The target is a DUF503 domain-containing protein from Thermotogota.

Target sequence: MNIGVVNLRVRLFGVRSLKEKRGILRRLMNDLRKKYNISISEVGAHDSKNFFEIGIAMVNTDKAFIEKVFDAIIDYLELYPGMEVEEAEREVW

Starting minibinder sequence: SDEEEEHAIGMAVADSLDEYGDQLDPSLSIAEVGELLREAAIRLLEETLARYATRPFTEAEKAFLLYKINRRVDRMLARAKKERQ

Co-folded model of the target and the binder:
């Protein structure tokens, strides 16, 4: 059994309010939950309209598959309009 | 929406670029791979827009998509370099 975690810090451009940020983030996390068998939550920068931080956890028997899912999630966020992934900290056991 | 289309275009370019990169000669240097990937990104962006876009993209929108794709190329090259070590 392998356990993967990743912490992502994402910069937002053009977001005008915390309400707008929370709507975007809620939609994003819902989309990712539908696509991947993961646990995902906002874990920091709650009071900033310019950033969000999310934590993701996944279990699988295949470590390489966990890494591939994390890479796909980073791509999804990086290519999302108005976003830029600034930090990605991951561990897989 | 326009944002959803822009995101989908970016994801399609990234997928096409991965397919192109997988076909490159494994004996190429990291620098040579990088040059080819960046040249291909420009071509693949225009091809993807021509095939799938429902509206014209501004030069600013294209430049920003290309900037993001080039950041992704940087990660591809870093991984390839580490794998060769």
């Amino acid at each position: 059994m392998n356990i993967g975690v990743v912490n992502l810090r994402v910069r937002l451009f053009g977001v005008r309010s915390l309400k707008e940020k929370r709507g975007i983030l809620r939609r994003l996390m819902n989309d990712l939950r539908k696509k991947y068998n993961i646990s995902i939550s906002e874990v920091g920068a709650h009071d900033s309209k310019n950033f969000f931080e999310i934590g993701i956890a996944m279990v699988n028997t295949d470590k390489a598959f966990i890494e591939k899912v994390f890479d796909a999630i980073i791509d999804y966020l990086e290519l999302y309009p108005g976003m830029e992934v600034e930090e990605a900290e991951r561990e897989v056991w | 929406s326009d944002e959803e289309e822009e995101h989908a275009i970016g994801m399609a370019v990234a997928d096409s670029l991965d397919e192109y990169g997988d076909q490159l000669d494994p004996s190429l240097s990291i620098a040579e791979v990088g040059e080819l990937l960046r040249e291909a990104a420009i071509r693949l962006l225009e091809e993807t827009l021509a095939r799938y876009a429902t509206r014209p993209f501004t030069e600013a929108e294209k430049a920003f998509l290309l900037y993001k794709i080039n950041r992704r190329v940087d990660r591809m090259l870093a991984r390839a370099k580490k794998e060769r070590q």

All structures and outcomes described here are computational predictions, and none has been tested by experiment.

The first candidate, Ile69Phe in the binder's third helix, is predicted to bind far better than the starting design. Isoleucine only grazes target Leu79, whereas phenylalanine packs against it, probably because the larger ring reaches across a gap. Nearby, binder Lys68 gains a salt bridge to target Glu78, and binder Arg75 switches from target Asp75 to Glu78. This candidate becomes the working design.

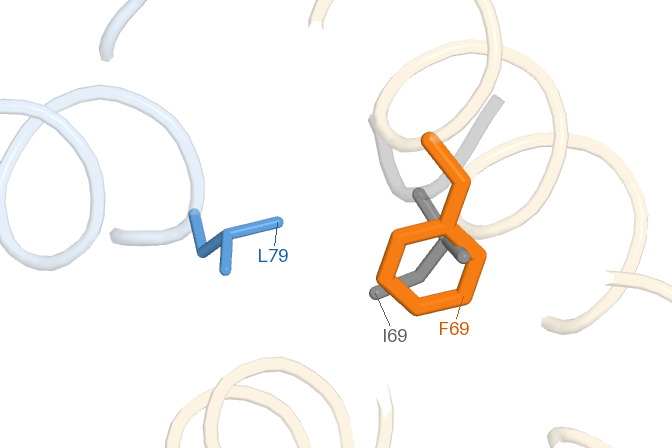
Ile69Phe beside target Leu79, with the old side chain in gray, the new one in orange and the target residue in blue. The close-ups each come from a single predicted structure, whose polar contacts are dashed; the description keeps to bonds found in a majority of the models.

When Arg72Pro+Arg75Pro is modeled, the complex is greatly destabilized. In the working design, these third-helix arginines form salt bridges with target Asp75 and Glu78, respectively; the candidate cannot be placed reliably on the target. Proline removes the charges and lacks the backbone amide hydrogen that a helix needs, so both pairing and fold may suffer.

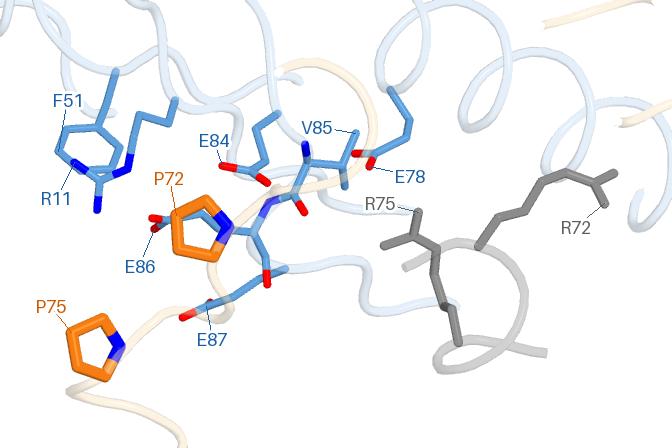
Arg72Pro+Arg75Pro laid onto the working design's pose, with target residues including Glu78, Glu84 and Val85.

Versus the working design, Tyr67Asn is predicted to bind far worse. The tyrosine, on the third helix, lies against target Glu84 and hydrogen-bonds to it, while asparagine finds no lasting partner. Although asparagine can also donate hydrogen bonds, it appears too short to do so here and offers no ring for packing.

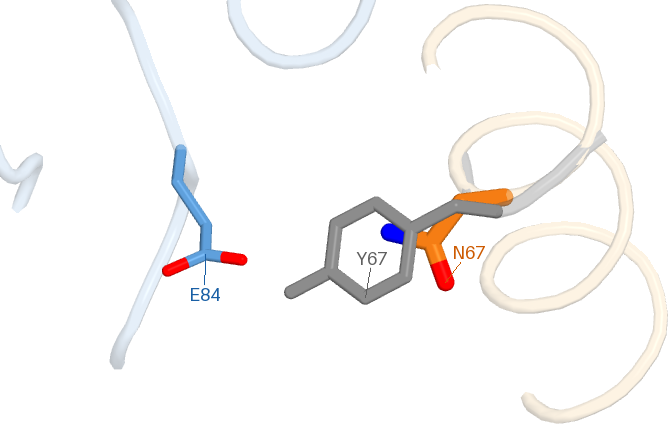
Tyr67Asn with target Glu84.

Arg75Lys leaves the design a much weaker binder in the prediction. The arginine forms a salt bridge with target Glu78, which the lysine scarcely reaches, and binder Met11 and Lys68 each lose some packing. Since the charge is retained, the result suggests a need for arginine's greater length and broad guanidinium group.

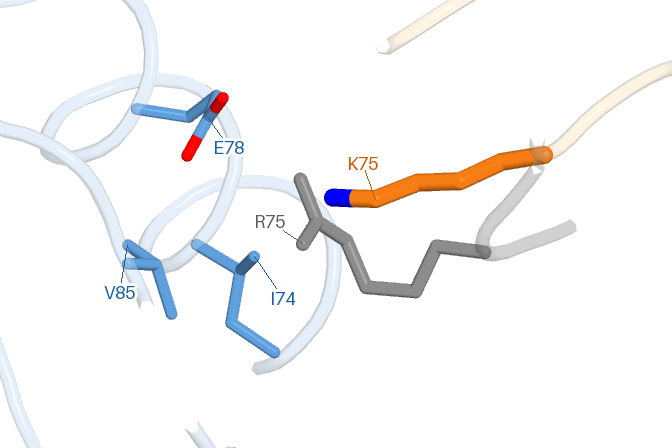
Arg75Lys with target Ile74, Glu78 and Val85.

Predicted affinity after Lys68Tyr+Arg79Trp stands far below that of the working design. Binder Lys68 hydrogen-bonds to the backbone of target Glu78 and Met83 and pairs with the Glu78 carboxylate, while binder Arg79, farther along the third helix, pairs with target Asp71. With aromatic residues at both positions, no dependable binding arrangement emerges. Lost charge and added bulk are plausible causes, but the two substitutions cannot be judged separately.

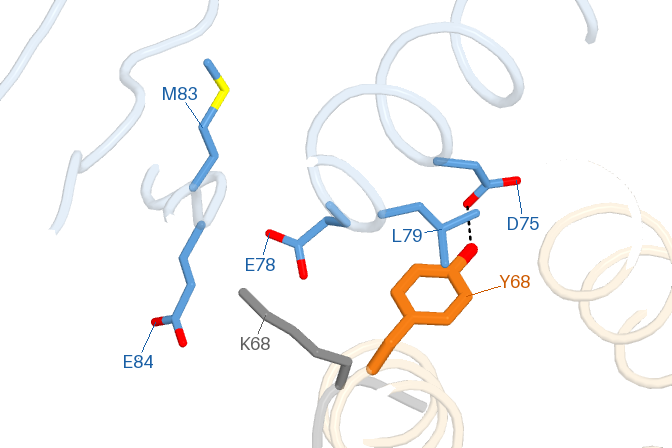
Lys68Tyr with target Asp75, Glu78, Leu79, Met83 and Glu84.

The Glu3Asp candidate, altered in the first helix, is judged about equivalent to the working design in predicted binding. Both acids rest against target Pro81, so this contact seems to tolerate a shorter side chain. The working design keeps Glu3.

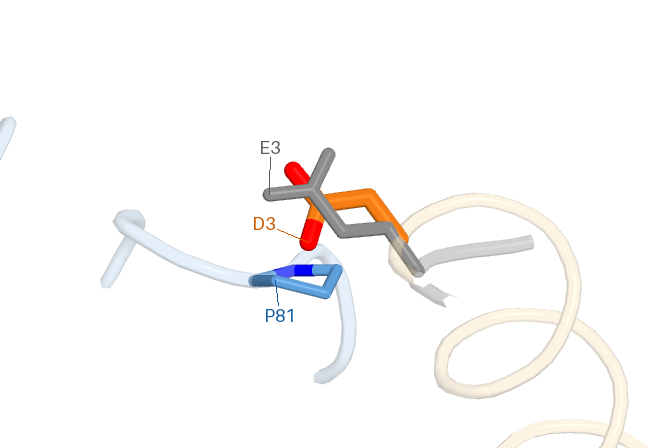
Glu3Asp with target Pro81.

When Glu3Lys+Arg71Asn is modeled, the complex is strongly destabilized. Binder Lys3 retains contact with target Pro81 and adds packing on Tyr80 and a salt bridge to Glu20. On the third helix, however, Asn71 keeps none of the arginine's contacts: salt bridges to target Glu78 and Glu84 and a hydrogen bond to the Val85 backbone. That loss probably outweighs the gains, although this pair alone cannot establish it.

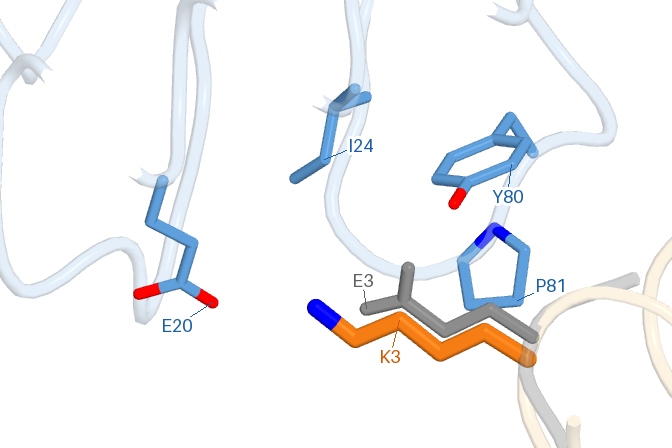
Glu3Lys with target Glu20, Ile24, Tyr80 and Pro81, the earlier binder laid onto the new pose.

Compared with the working design, Met11Tyr+Arg72His is expected to bind far worse. Met11, on the binder's first helix, lies across target Asp75, Tyr76 and Leu79, whereas tyrosine packs only on Tyr76. Binder His72 touches target Asp75 but lacks the arginine's salt bridge, as befits a mostly uncharged side chain. Either change could contribute.

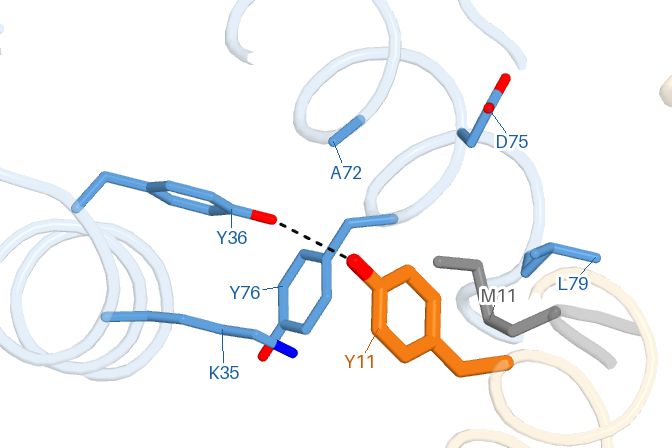
Met11Tyr with target residues including Asp75, Tyr76 and Leu79.

Met11Lys makes the design a far weaker predicted binder. Methionine's packing along the target helix gives way to marginal contact with target Leu79, and binder Lys68 loses its salt bridge to target Glu78. Lysine is also long and flexible, but its charged tip is probably ill suited to this largely nonpolar patch.

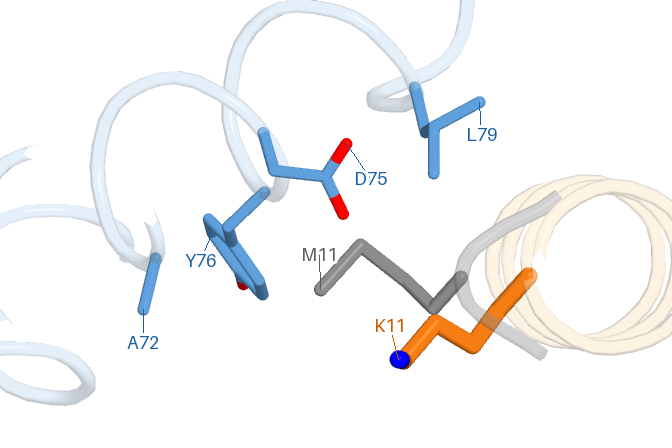
Met11Lys with target Ala72, Asp75, Tyr76 and Leu79.

Computed affinity after Glu3Ala stands roughly level with that of the working design. Alanine only brushes target Pro81, on which the glutamate packs, suggesting that neither this contact nor the negative charge contributes much. The substitution is not carried forward.

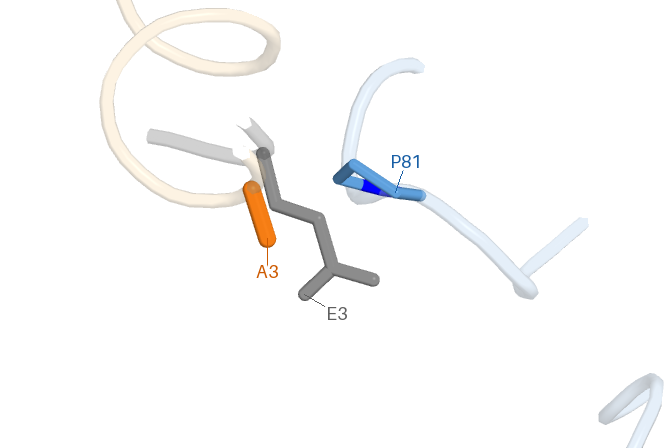
Glu3Ala with target Pro81.

The Phe69Ile+Arg71Tyr candidate is judged far worse than the working design in predicted binding. Returning to isoleucine gives up the packing on target Leu79, reversing the favorable first substitution. Binder Tyr71 makes only glancing contact with target Glu78 and, being neutral, cannot replace the arginine's salt bridges. It probably adds to the penalty, though its share is not isolated.

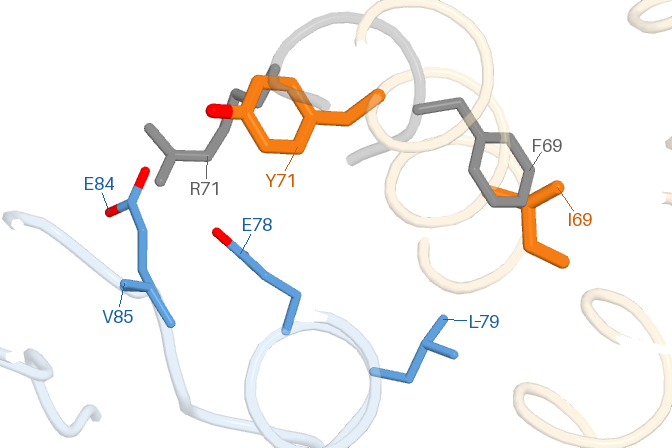
Phe69Ile+Arg71Tyr with target Glu78, Leu79, Glu84 and Val85.

When Arg71Asn is modeled alone, the complex is greatly destabilized. The short, neutral side chain loses the links to target Glu78, Glu84 and Val85, and binder Glu3 and Met11 also lose packing contacts. This substitution is thus sufficient for a large loss without Glu3Lys, which supports a role for binder Arg71 as an anchor spanning the target's helix and neighboring strand.

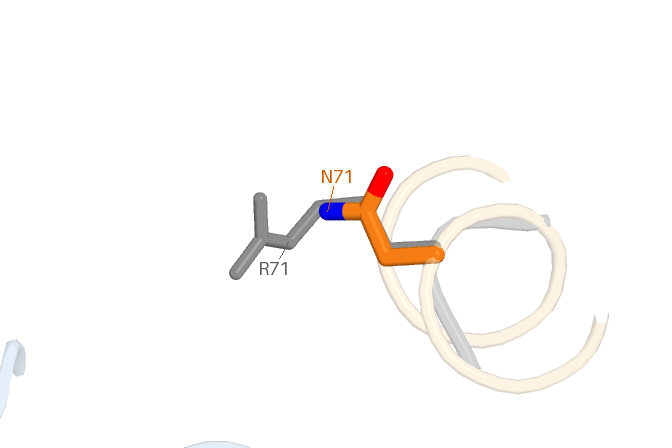
Arg71Asn with the earlier binder laid onto the new pose and no target residue near enough to be drawn.

Versus the working design, Met11Gln is predicted to bind far worse. Glutamine keeps the packing on target Tyr76 but not that on Asp75 or Leu79. Because it resembles methionine in size, polarity is the likelier problem, in agreement with the result for lysine.

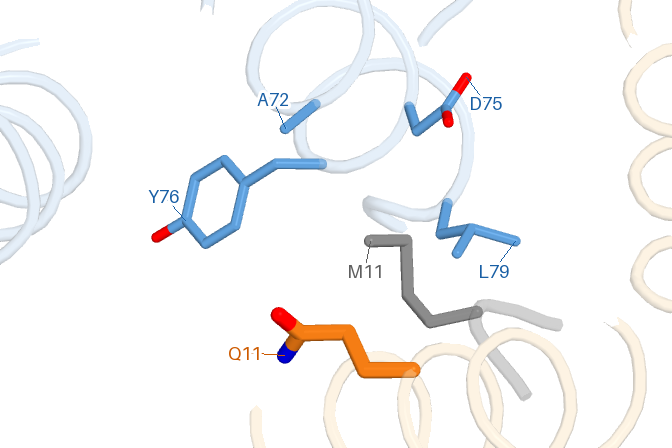
Met11Gln with target Ala72, Asp75, Tyr76 and Leu79.

Glu3Asp+Glu6Ile leaves the design a stronger predicted binder. Both first-helix positions pack on target Pro81 before and after, and binder Met11 loses contact with target Leu79, so the contacts alone do not explain the gain. Since Glu3Asp by itself makes little difference, Glu6Ile is the likely source, perhaps because a nonpolar side chain better suits the proline ring. Both substitutions enter the working design.

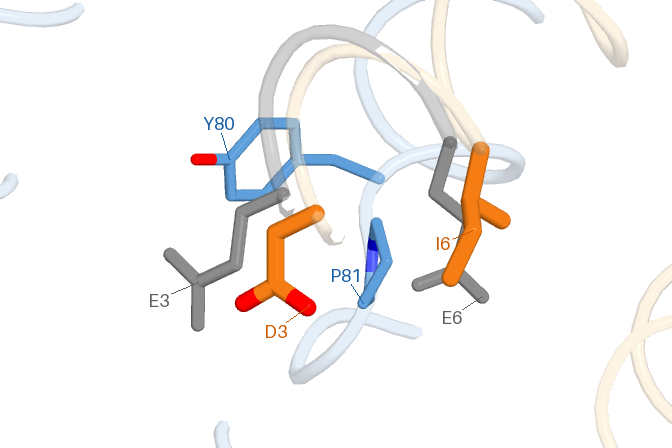
Glu3Asp+Glu6Ile with target Tyr80 and Pro81.

Predicted affinity after His7Leu stands about level with that of the new working design. Leucine preserves this first-helix position's packing on target Tyr76 and Leu79, but loses contact with Tyr80 and the hydrogen bond to the Tyr76 backbone. That bond may be dispensable, or offset as binder Met11 regains target Leu79. The working design retains His7.

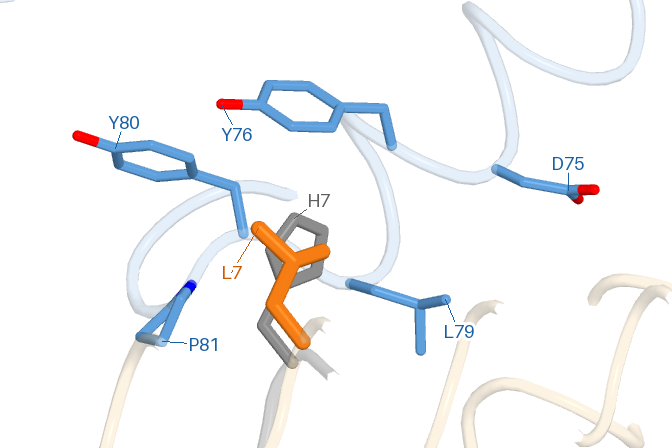
His7Leu with target residues including Tyr76, Leu79 and Tyr80.

The Ala14Val+Phe64Arg candidate is judged roughly equivalent to the working design in computed binding. On the first helix, valine packs against target Leu79, which alanine hardly reaches. On the third, arginine gives up phenylalanine's packing on target Pro81 and only skims target Phe13. A gain and a loss may cancel, or both may be minor; neither substitution is kept.

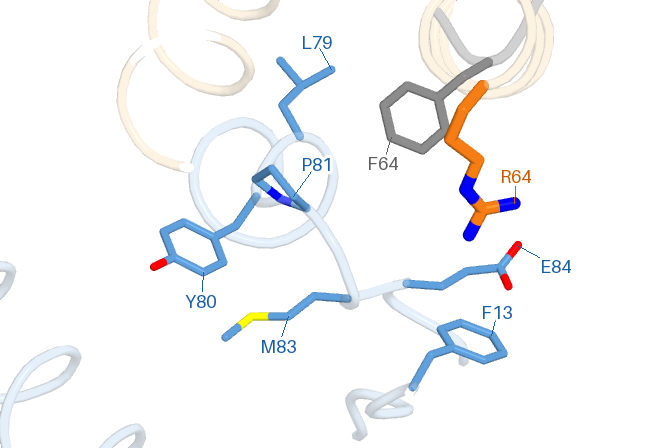
Phe64Arg with target residues including Phe13, Pro81 and Glu84.

When Arg72Lys is modeled, the complex is stabilized. Both side chains pack against target Asp75 and form a salt bridge with it, so the local contacts offer no clear explanation. Elsewhere, binder Met11 regains target Leu79 and binder Arg75 gains packing on target Ile74, suggesting that the slimmer lysine lets its neighbors settle closer. The working design adopts Lys72.

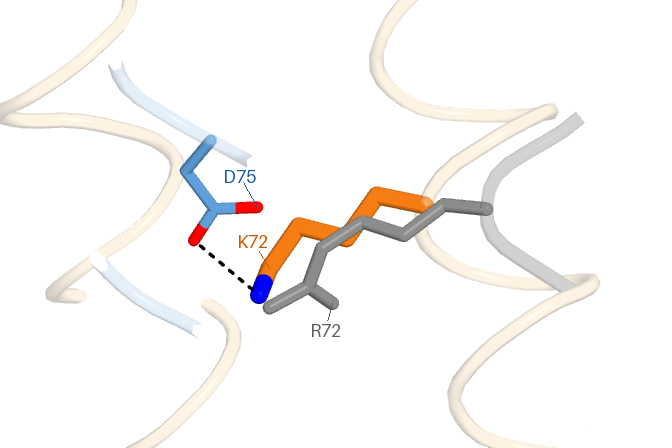
Arg72Lys with target Asp75.

Against this working design, Met11Trp+Arg71Asn is predicted to bind worse. Tryptophan keeps target Tyr76 but exchanges Asp75 and Leu79 for target Asp31 and Lys35. Binder Asn71 again has no stable partner, and binder Tyr67 loses its hold on target Glu84. Arg71Asn is already unfavorable alone in an earlier working design, so the effect of tryptophan remains uncertain. Neither substitution is carried forward.

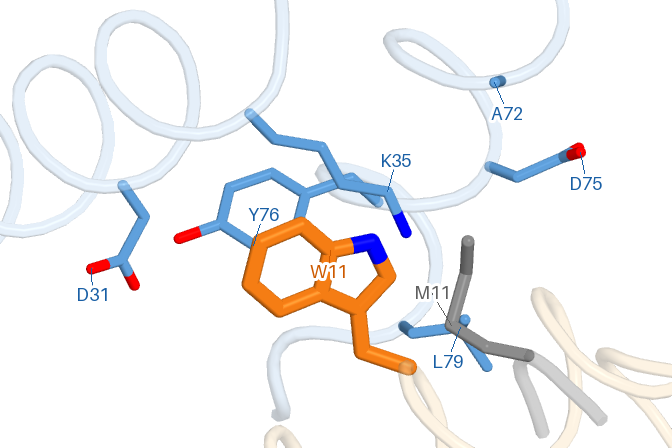
Met11Trp with target residues including Asp31, Lys35, Tyr76 and Leu79.

The best design of the series carries Glu3Asp+Glu6Ile+Ile69Phe+Arg72Lys. It is predicted to bind far better than the starting design, and its interface is modeled with confidence.

Final sequence: SDDEEIHAIGMAVADSLDEYGDQLDPSLSIAEVGELLREAAIRLLEETLARYATRPFTEAEKAFLLYKFNRKVDRMLARAKKERQ

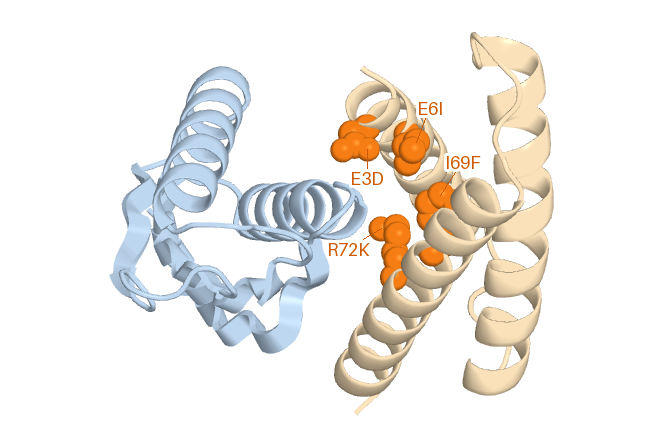
The whole final complex, with the target in pale blue, the binder in pale orange and the side chains that differ from the start as orange spheres.

Taken together, the predictions favor a binder whose third helix presents positive charges to the target's acidic Asp71, Asp75, Glu78 and Glu84. Binder position 71 calls for arginine, which joins both glutamates and the target's Val85 backbone. The choice of basic residue depends on the site, with arginine preferred at binder position 75 and lysine at 72. Binder Lys68 and Arg79 extend this network, although their importance is examined only jointly. Binder Tyr67 supplies both packing and a hydrogen bond to target Glu84.

Beside these charges, the predictions favor nonpolar cover for target Tyr76, Leu79 and Pro81, provided by phenylalanine at binder position 69, methionine at 11 and probably isoleucine at 6. Binder position 3 tolerates aspartate or alanine, and position 7 accepts leucine. The changes predicted to be worth avoiding are lysine or glutamine at 11, a short polar side chain at 67 or 71, the smaller isoleucine at 69, and paired replacements of the third helix's basic residues with prolines or bulky aromatics.